# A nanobody against a Flavobacteriaceae effector binding protein

The starting design is a 119-residue nanobody, modelled with all three CDR loops against a transcription activator effector binding protein from Flavobacteriaceae.

Target sequence: MGNLVSVTPEIKELEPKILVGIKKEVSVLTMDNVTHWKNFVSRKDEIVNQIKGEYYSVQDYGKEYSFVNFNPAATFNKWAAIAVTNAEQVPNGMQVLELKGGLYAVFLYQGMAKDFSTAFQYIFTEWLPKTGYQLDQRPHFEFLDDRYLGAANPDSVEEIWIPIKNKKH

Starting nanobody: QVQLVESGGGLVQAGGSLRLSCAASGYTFSIFWMGWYRQAPGKERELVAGIVRINGNTYYADSVKGRFTISRDNAKNTVYLQMNSLKPEDTAVYYCAAVKDPGRGDVYWGQGTQVTVSS

Predicted complex (target, then binder):
């Protein structure tokens, strides 16, 4: 069973980043992550100026997307992407995502993809409510590098990046 | 890794009531949301009602508000759909669904239970 390596995240400031990848508007009902990533990986070598080994699985939720009042048909933009030094040349059928940076909580997840929901439950039901943070309206993402050994490998490690802001009142 | 088993369907007269059950088994503690969809012949599947596990917030389609009630029994990993004042247009196959991760998908479906409302 997959686990967070630590129940306490690192709090980090992300510098702005430019990503190039394949964007799909999906709901939980229409999502096909395997096909999405297969399509991206088959074409990743078309991307000029890629920063090798810096892959991003992005959930770019819209303003109306709600975990509290969840509707499975609600859509958001899911990305399979890689970091680039500049986006002057973008392959046909790919798009640019600019991550503006800012404050994140960063957790390490070790385990198979099928067990990831346990980490999600901990972060949003145990960790976040006990902090002085709230979610910020910026993309959520998982960062994948050479520690990621595939979806079915229990030794795979990925970073979970949660956009946060201080709740000061 | 999660199995959903529906029960409680059947034939009922218009104005009658039915109670559907959906029992979840397997790796269930991380289920985020459960709900009911229905599909009449020749029509698209539609969301009827849903419940968020952690806070109990509910959703109902406009066509069933005031007549249907979703509820949960967390000890049994079961959700219920109480269907009152049934109409012939409620006739459909009713499917239970569970979502474990709203960002990465991980959706499970039951096999469905038939509800038939006679006039």
């Amino acid at each position: 069973m997959g686990n967070l390596v630590s129940v306490t995240p690192e709090i980090k400031e992300l510098e702005p980043k430019i990503l190039v990848g394949i964007k799909k508007e999906v709901s939980v009902l229409t999502m096909d992550n395997v096909t999405h990533w297969k399509n991206f990986v088959s074409r990743k070598d078309e991307i000029v100026n890629q920063i090798k080994g810096e892959y991003y699985s992005v959930q770019d939720y819209g303003k109306e997307y709600s975990f509290v009042n969840f509707n499975p048909a609600a859509t958001f933009n899911k990305w399979a992407a890689i970091a680039v030094t500049n986006a002057e040349q973008v392959p046909n059928g790919m798009q640019v995502l600019e991550l503006k940076g800012g404050l994140y909580a960063v957790f390490l997840y070790q385990g198979m993809a099928k067990d990831f929901s346990t980490a999600f439950q901990y972060i949003f039901t145990e960790w976040l409510p006990k902090t002085g943070y709230q979610l910020d309206q910026r993309p959520h993402f998982e960062f994948l590098d050479d520690r990621y050994l595939g979806a079915a490998n229990p030794d795979s490690v990925e970073e979970i990046w949660i956009p946060i802001k201080n709740k000061k009142h | 890794q999660v199995q959903l088993v529906e029960s409680g369907g059947g034939l009922v007269q218009a104005g009658g009531s039915l109670r559907l059950s959906c029992a979840a088994s397997g790796y269930t503690f991380s289920i985020f949301w459960m709900g009911w969809y229905r599909q009449a012949p020749g029509k698209e599947r539609e969301l009827v009602a849903g419940i968020v596990r952690i806070n109990g917030n509910t959703y109902y389609a406009d066509s069933v508000k005031g007549r249907f009630t979703i509820s949960r029994d967390n000890a049994k990993n079961t959700v219920y759909l109480q269907m009152n004042s049934l109409k012939p247009e409620d006739t459909a196959v009713y499917y239970c669904a569970a979502v474990k991760d709203p960002g990465r998908g991980d959706v499970y479906w039951g096999q469905g239970t038939q509800v038939t409302v006679s006039s």

Numbering is sequential along each chain. The binder's F32, W33, V52, V99 and P102 gather around the target's loop residue F70. CDR1 also lies against a target helix at S117, T118 and F120, while the binder's R104 reaches a strand and forms a salt bridge with target E158.

Every structure and every effect on binding described here is computed, and none is measured. Each candidate is compared with its parent, the best design up to that point.

## CDR3 between helix and strands

The first candidate changes F to V at position 29, K to T at position 100 and D to E at position 106. Predicted affinity is about the same. The longer E106 gains a hydrogen bond to target S117, but the binder's S30 loses its own, and T100 only grazes the serine that lysine rested on. V29 trades packing on target T118 for a backbone hydrogen bond to Q121. Gains and losses may cancel, and the parent stays.

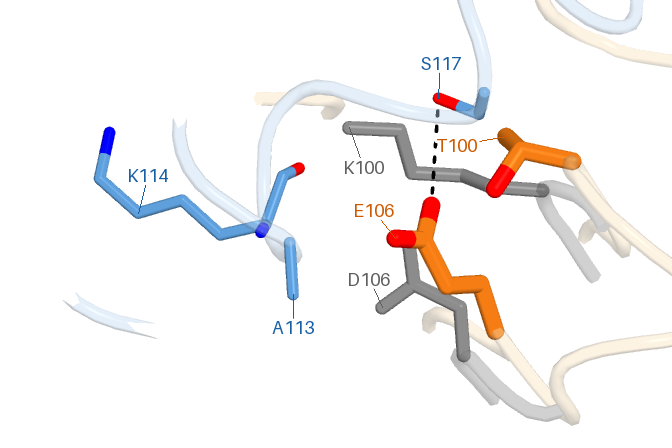
K to T at position 100 and D to E at position 106 near target A113, K114 and S117, with old side chains gray, new ones orange and target residues blue. Dashes in these pictures mark polar contacts in a single prediction; the description keeps to bonds found in a majority of the models.

Substituting R to Y at position 104 is expected to hurt. Tyrosine still lies against target F116 and hydrogen-bonds to E142, but the salt bridge to E158 and a backbone hydrogen bond to N33 disappear. The binder's F32 also leaves target F120, so the rigid ring may disturb packing beyond its own site.

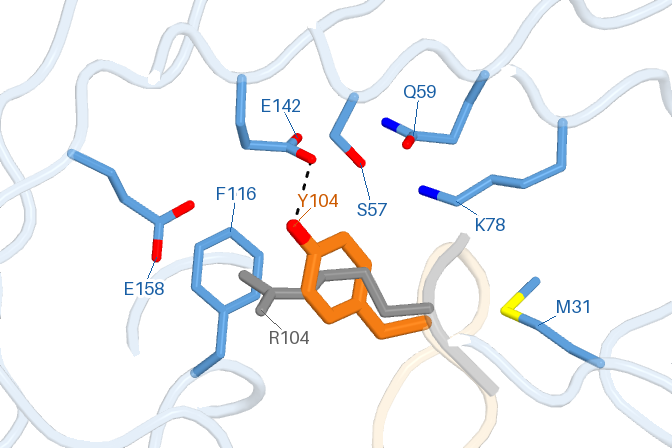
R to Y at position 104, with target F116, E142 and E158.

A candidate with D to N at position 101, G to L at position 105 and D to A at position 106 is predicted to bind far worse. The original residues touch the target only lightly, yet the model can no longer place the binder reliably. Removing two charges and a flexible glycine may alter the shape of CDR3, though the contacts do not establish a cause.

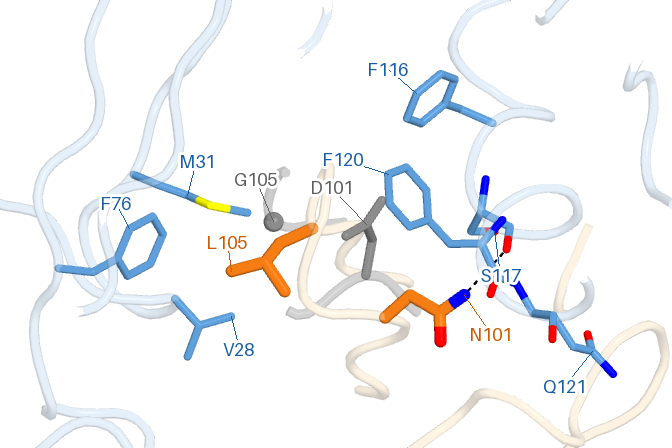
D to N at position 101 and G to L at position 105, with target V28, M31, F116 and S117.

With R to N at position 104, the prediction is essentially level, and the parent is retained. Asparagine gives up the salt bridge to target E158, but keeps the backbone hydrogen bond to N33 and adds a hydrogen bond to K78. The positive charge thus seems dispensable, and its loss alone is unlikely to explain the tyrosine result.

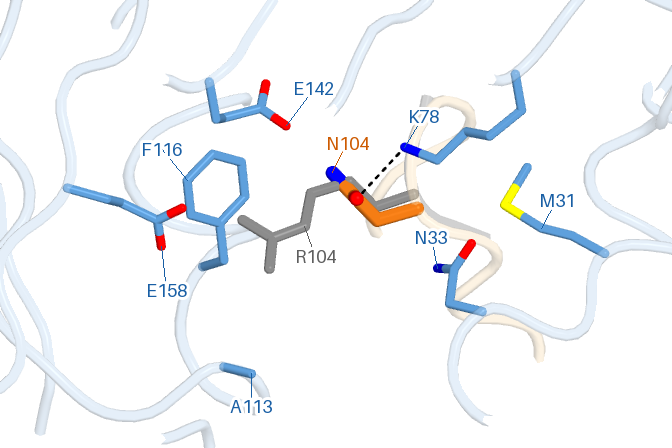
R to N at position 104, with target N33, K78, F116 and E158.

## The aromatic pocket and its rim

Next come I to H at position 54, K to T at position 100 and P to V at position 102. Predicted affinity increases, and this candidate becomes the parent. Proline lay against target F67, F70 and F120. Valine keeps these and adds V28, Y61 and Y65, although the backbone hydrogen bond to Y65 goes. H54 rests on target T125 as isoleucine did, and T100 makes little contact. Fuller occupation of a hydrophobic pocket is a plausible reason, but no substitution is isolated.

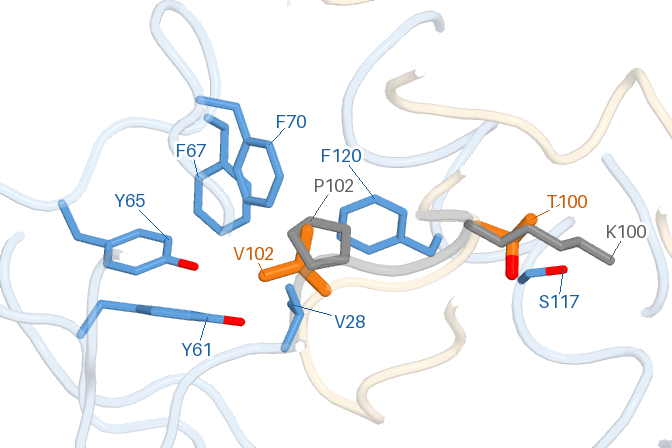
P to V at position 102 and K to T at position 100, with target Y61, F67, F70, S117 and F120.

Combining D to G at position 101, V to E at position 102 and R to Y at position 104 comes out far behind in the prediction. E102 abandons valine's pocket contacts for target F124, consistent with the cost of burying a charge among aromatic rings. G101 barely reaches target S117 and F120, and Y104 exchanges F116 and the E158 salt bridge for F120.

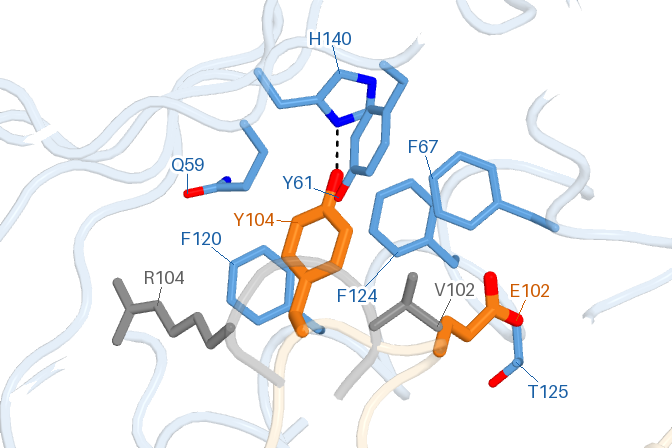
R to Y at position 104 and V to E at position 102, with the old binder laid onto the new pose beside target F67, F120 and F124.

The substitutions V to P at position 52, V to L at position 102 and G to K at position 103 together decrease predicted affinity sharply. K103 forms salt bridges with target E142 and E158, but P52 loses F70, and L102 misses V28, Y61 and Y65. The new charge pairs apparently cannot make up for thinner hydrophobic packing.

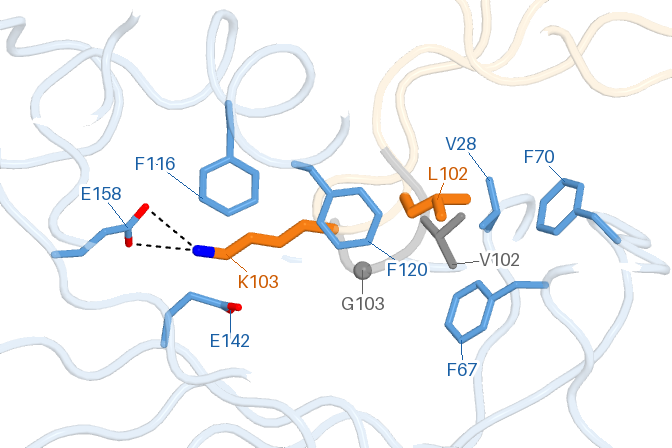
V to L at position 102 and G to K at position 103, with target F67, F70, E142 and E158.

Another candidate carries Y to T at position 27, V to L at position 52 and G to F at position 103, and is predicted to bind worse. F103 preserves the backbone hydrogen bond to target K78 and adds packing on Q59, F116, F120 and F124. However, T27 loses target T118 and L52 only brushes F70, so any benefit from the ring may be masked.

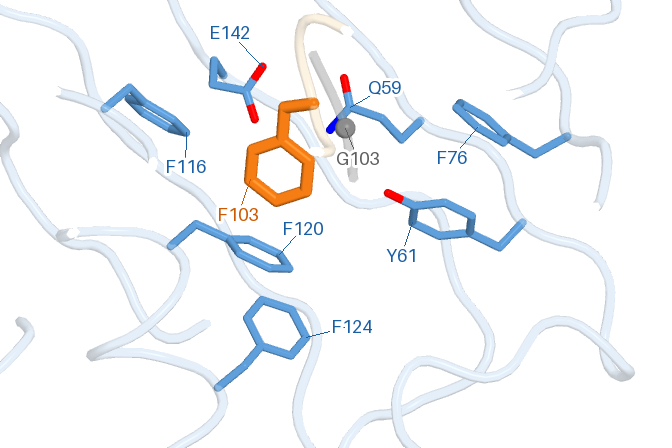
G to F at position 103, with target Q59, F116, F120 and F124.

## The helix face

With S to L at position 30, D to Y at position 101 and V to A at position 102, predicted affinity falls steeply. No dependable pose emerges. Judging from the parent, alanine could leave the pocket underfilled, while leucine and tyrosine could crowd target S117.

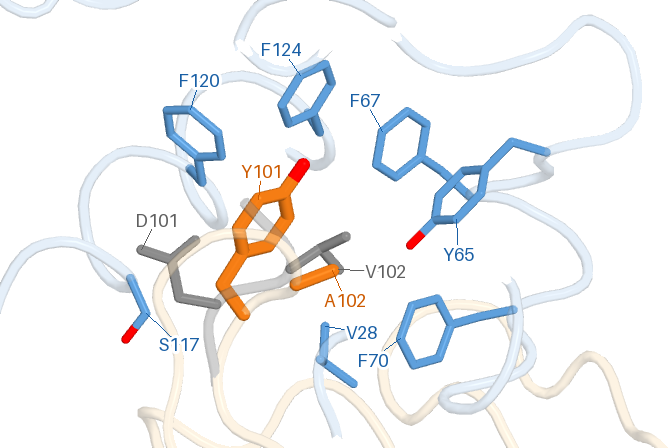
V to A at position 102 and D to Y at position 101, with target F67, F70, S117 and F120.

Introducing S to Y at position 30, D to W at position 101 and G to F at position 105 is also expected to hurt badly. The binder's placement is again uncertain. Large rings replace small residues, two of which sat against target S117, so crowding or a distorted CDR3 is possible.

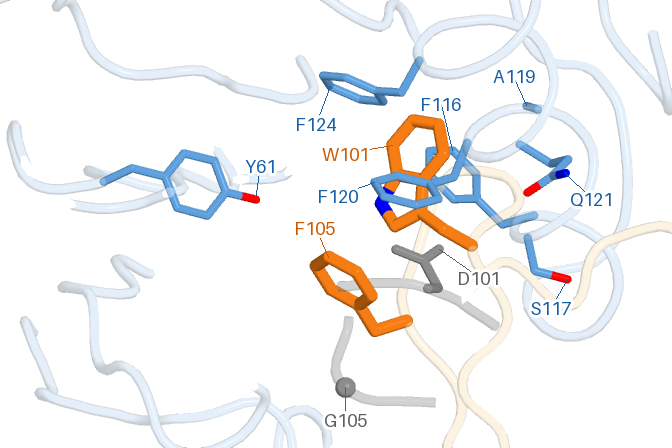
G to F at position 105 and D to W at position 101, laid onto the parent's pose near target F116, S117 and F120.

The single substitution D to E at position 106 comes out ahead in the prediction and is carried forward. Aspartate grazes target S117, and glutamate extends this light contact to A113 and K114. A longer reach toward the lysine's positive charge may help, but such faint contacts explain little. The same substitution was part of the first candidate's level result, so context may matter.

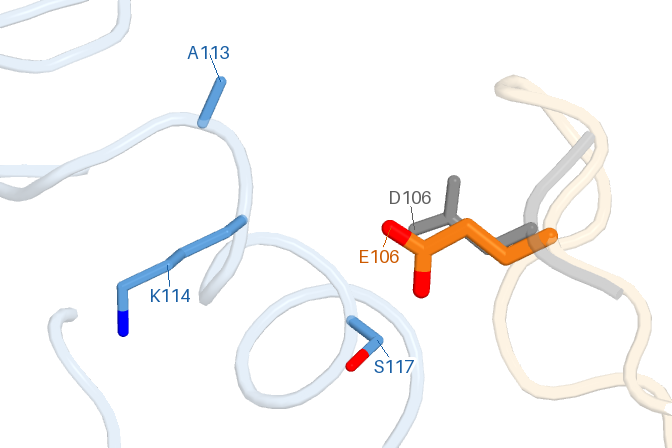
D to E at position 106, with target A113, K114 and S117.

## The loop around target F70 and its neighbours

A candidate with H to I at position 54, N to S at position 55 and V to I at position 102 is predicted to bind better and becomes the parent. I102 reaches target F76 while giving up Y65. The restored I54 touches target F67 as well as T125, and S55 keeps the hydrogen bond to V68's backbone while also packing against that residue. E106 now hydrogen-bonds to target S117. Closer packing may account for the gain, which belongs to the set as a whole.

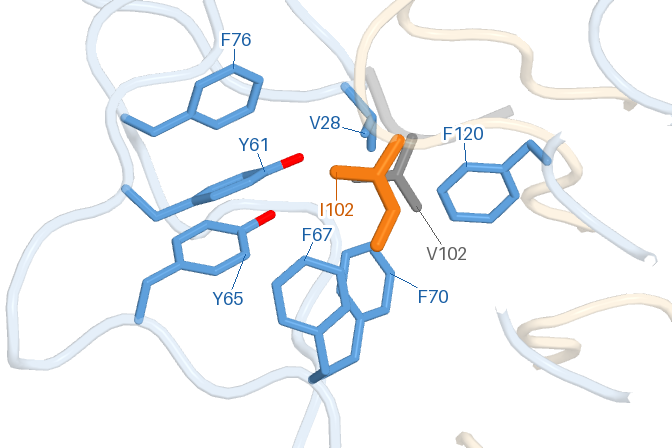
V to I at position 102, with target Y61, F67, F70, F76 and F120.

Changing I to W at position 31, S to F at position 55 and I to N at position 102 causes a large decrease in predicted affinity. The pose shifts. N102 hydrogen-bonds to target Y61 but loses V28, F70 and F76, suggesting that a polar group is a poor exchange for hydrophobic bulk here. F55 forfeits the hydrogen bond to target V68, and W31 finds no steady partner.

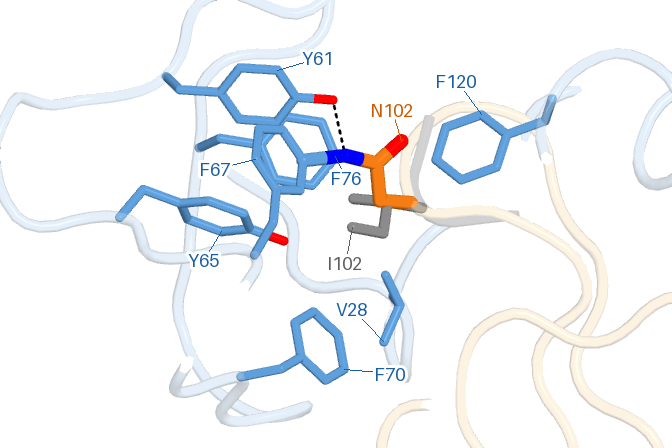
I to N at position 102, with target V28, Y61, F70 and F76.

Substituting S to Q at position 30 makes no clear difference to predicted binding, so serine stays. In this parent it packs on target T125 and hydrogen-bonds to E126, whereas glutamine merely skims Q121 and T125. The serine's contacts appear to contribute little.

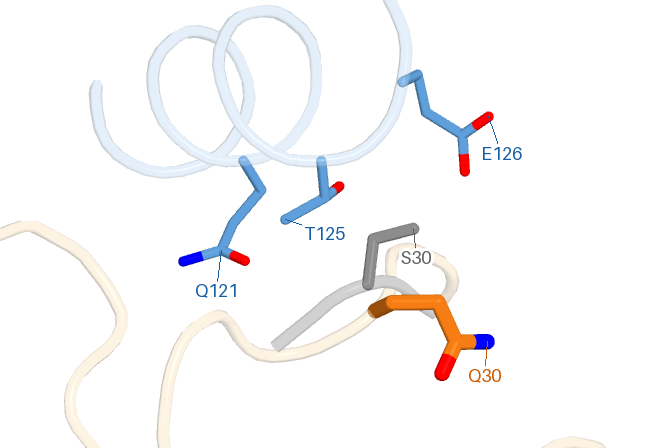
S to Q at position 30, with target Q121, T125 and E126.

The combination of D to E at position 101, I to F at position 102 and R to Y at position 104 is predicted to bind much worse. It yields no trustworthy pose. Phenylalanine may be too large for the pocket, and tyrosine cannot reproduce arginine's salt bridges to target E142 and E158, but the effects cannot be separated.

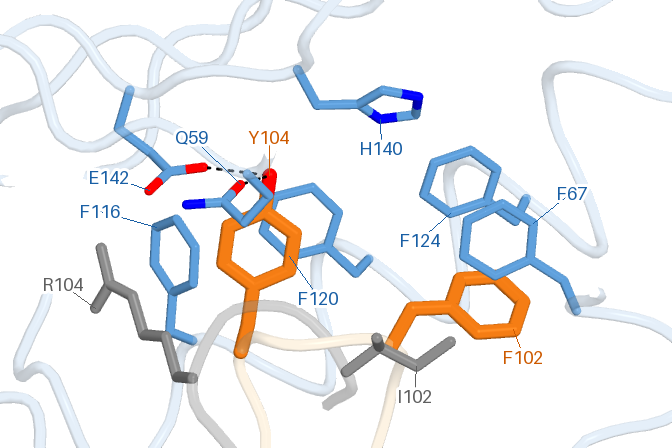
I to F at position 102 and R to Y at position 104, with target F67, F116, F120 and E142.

On its own, V to T at position 52 is expected to hurt severely. Valine packs against target V68 and F70, and with threonine the model finds no convincing arrangement. The side chains are nearly identical in shape, so exchanging a methyl for a hydroxyl probably costs hydrophobic contact. The earlier proline and leucine candidates suggest that shape matters too.

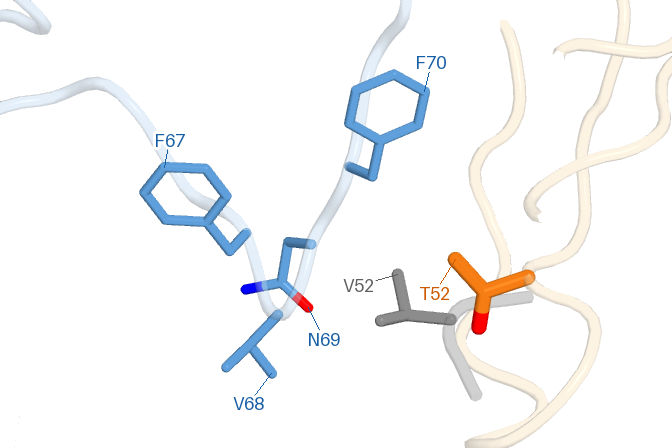
V to T at position 52, with target F67, V68, N69 and F70.

## What the target wants

The best design overall is the candidate that introduced S55 and I102. It has a confidently modelled interface and is predicted to bind far better than the start. Its net substitutions are N to S at position 55, K to T at position 100, P to I at position 102 and D to E at position 106.

Final nanobody: QVQLVESGGGLVQAGGSLRLSCAASGYTFSIFWMGWYRQAPGKERELVAGIVRISGNTYYADSVKGRFTISRDNAKNTVYLQMNSLKPEDTAVYYCAAVTDIGRGEVYWGQGTQVTVSS

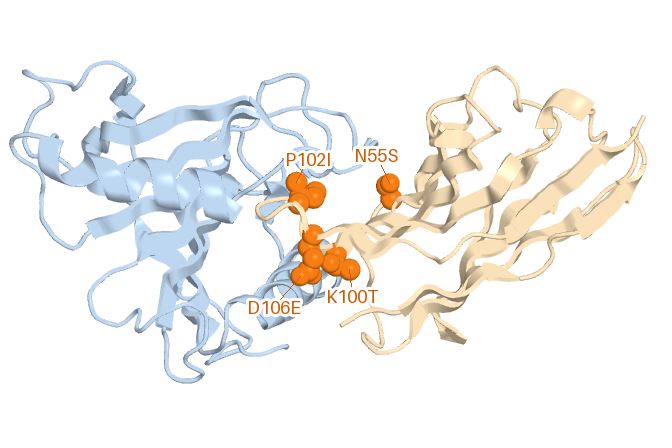
The whole final complex, with the target pale blue, the binder pale orange and side chains that differ from the start as orange spheres.

The predictions favor a closely fitted hydrophobic core. Binder position 102 appears best served by isoleucine or valine, in the pocket lined by target V28, Y61, F67, F70, F76 and F120. Candidates with E, N, A, L or F there all fall behind, though always with other substitutions present. Position 52 favors valine, and even threonine should be avoided. The binder's F32, W33 and V99 complete the packing around target F70, but were never varied.

Around this core, the predictions favor glutamate at binder position 106, near target K114 and S117, and accommodate a small polar residue at 55, beside the backbone of V68. Position 104 accepts arginine or asparagine better than tyrosine, and position 30 accepts serine or glutamine. The binder's D101, G103 and G105 are safest left alone, since every candidate replacing them is predicted to bind worse, although none tests them singly. New salt bridges or aromatic contacts do not rescue the prediction when packing around target F70 is lost.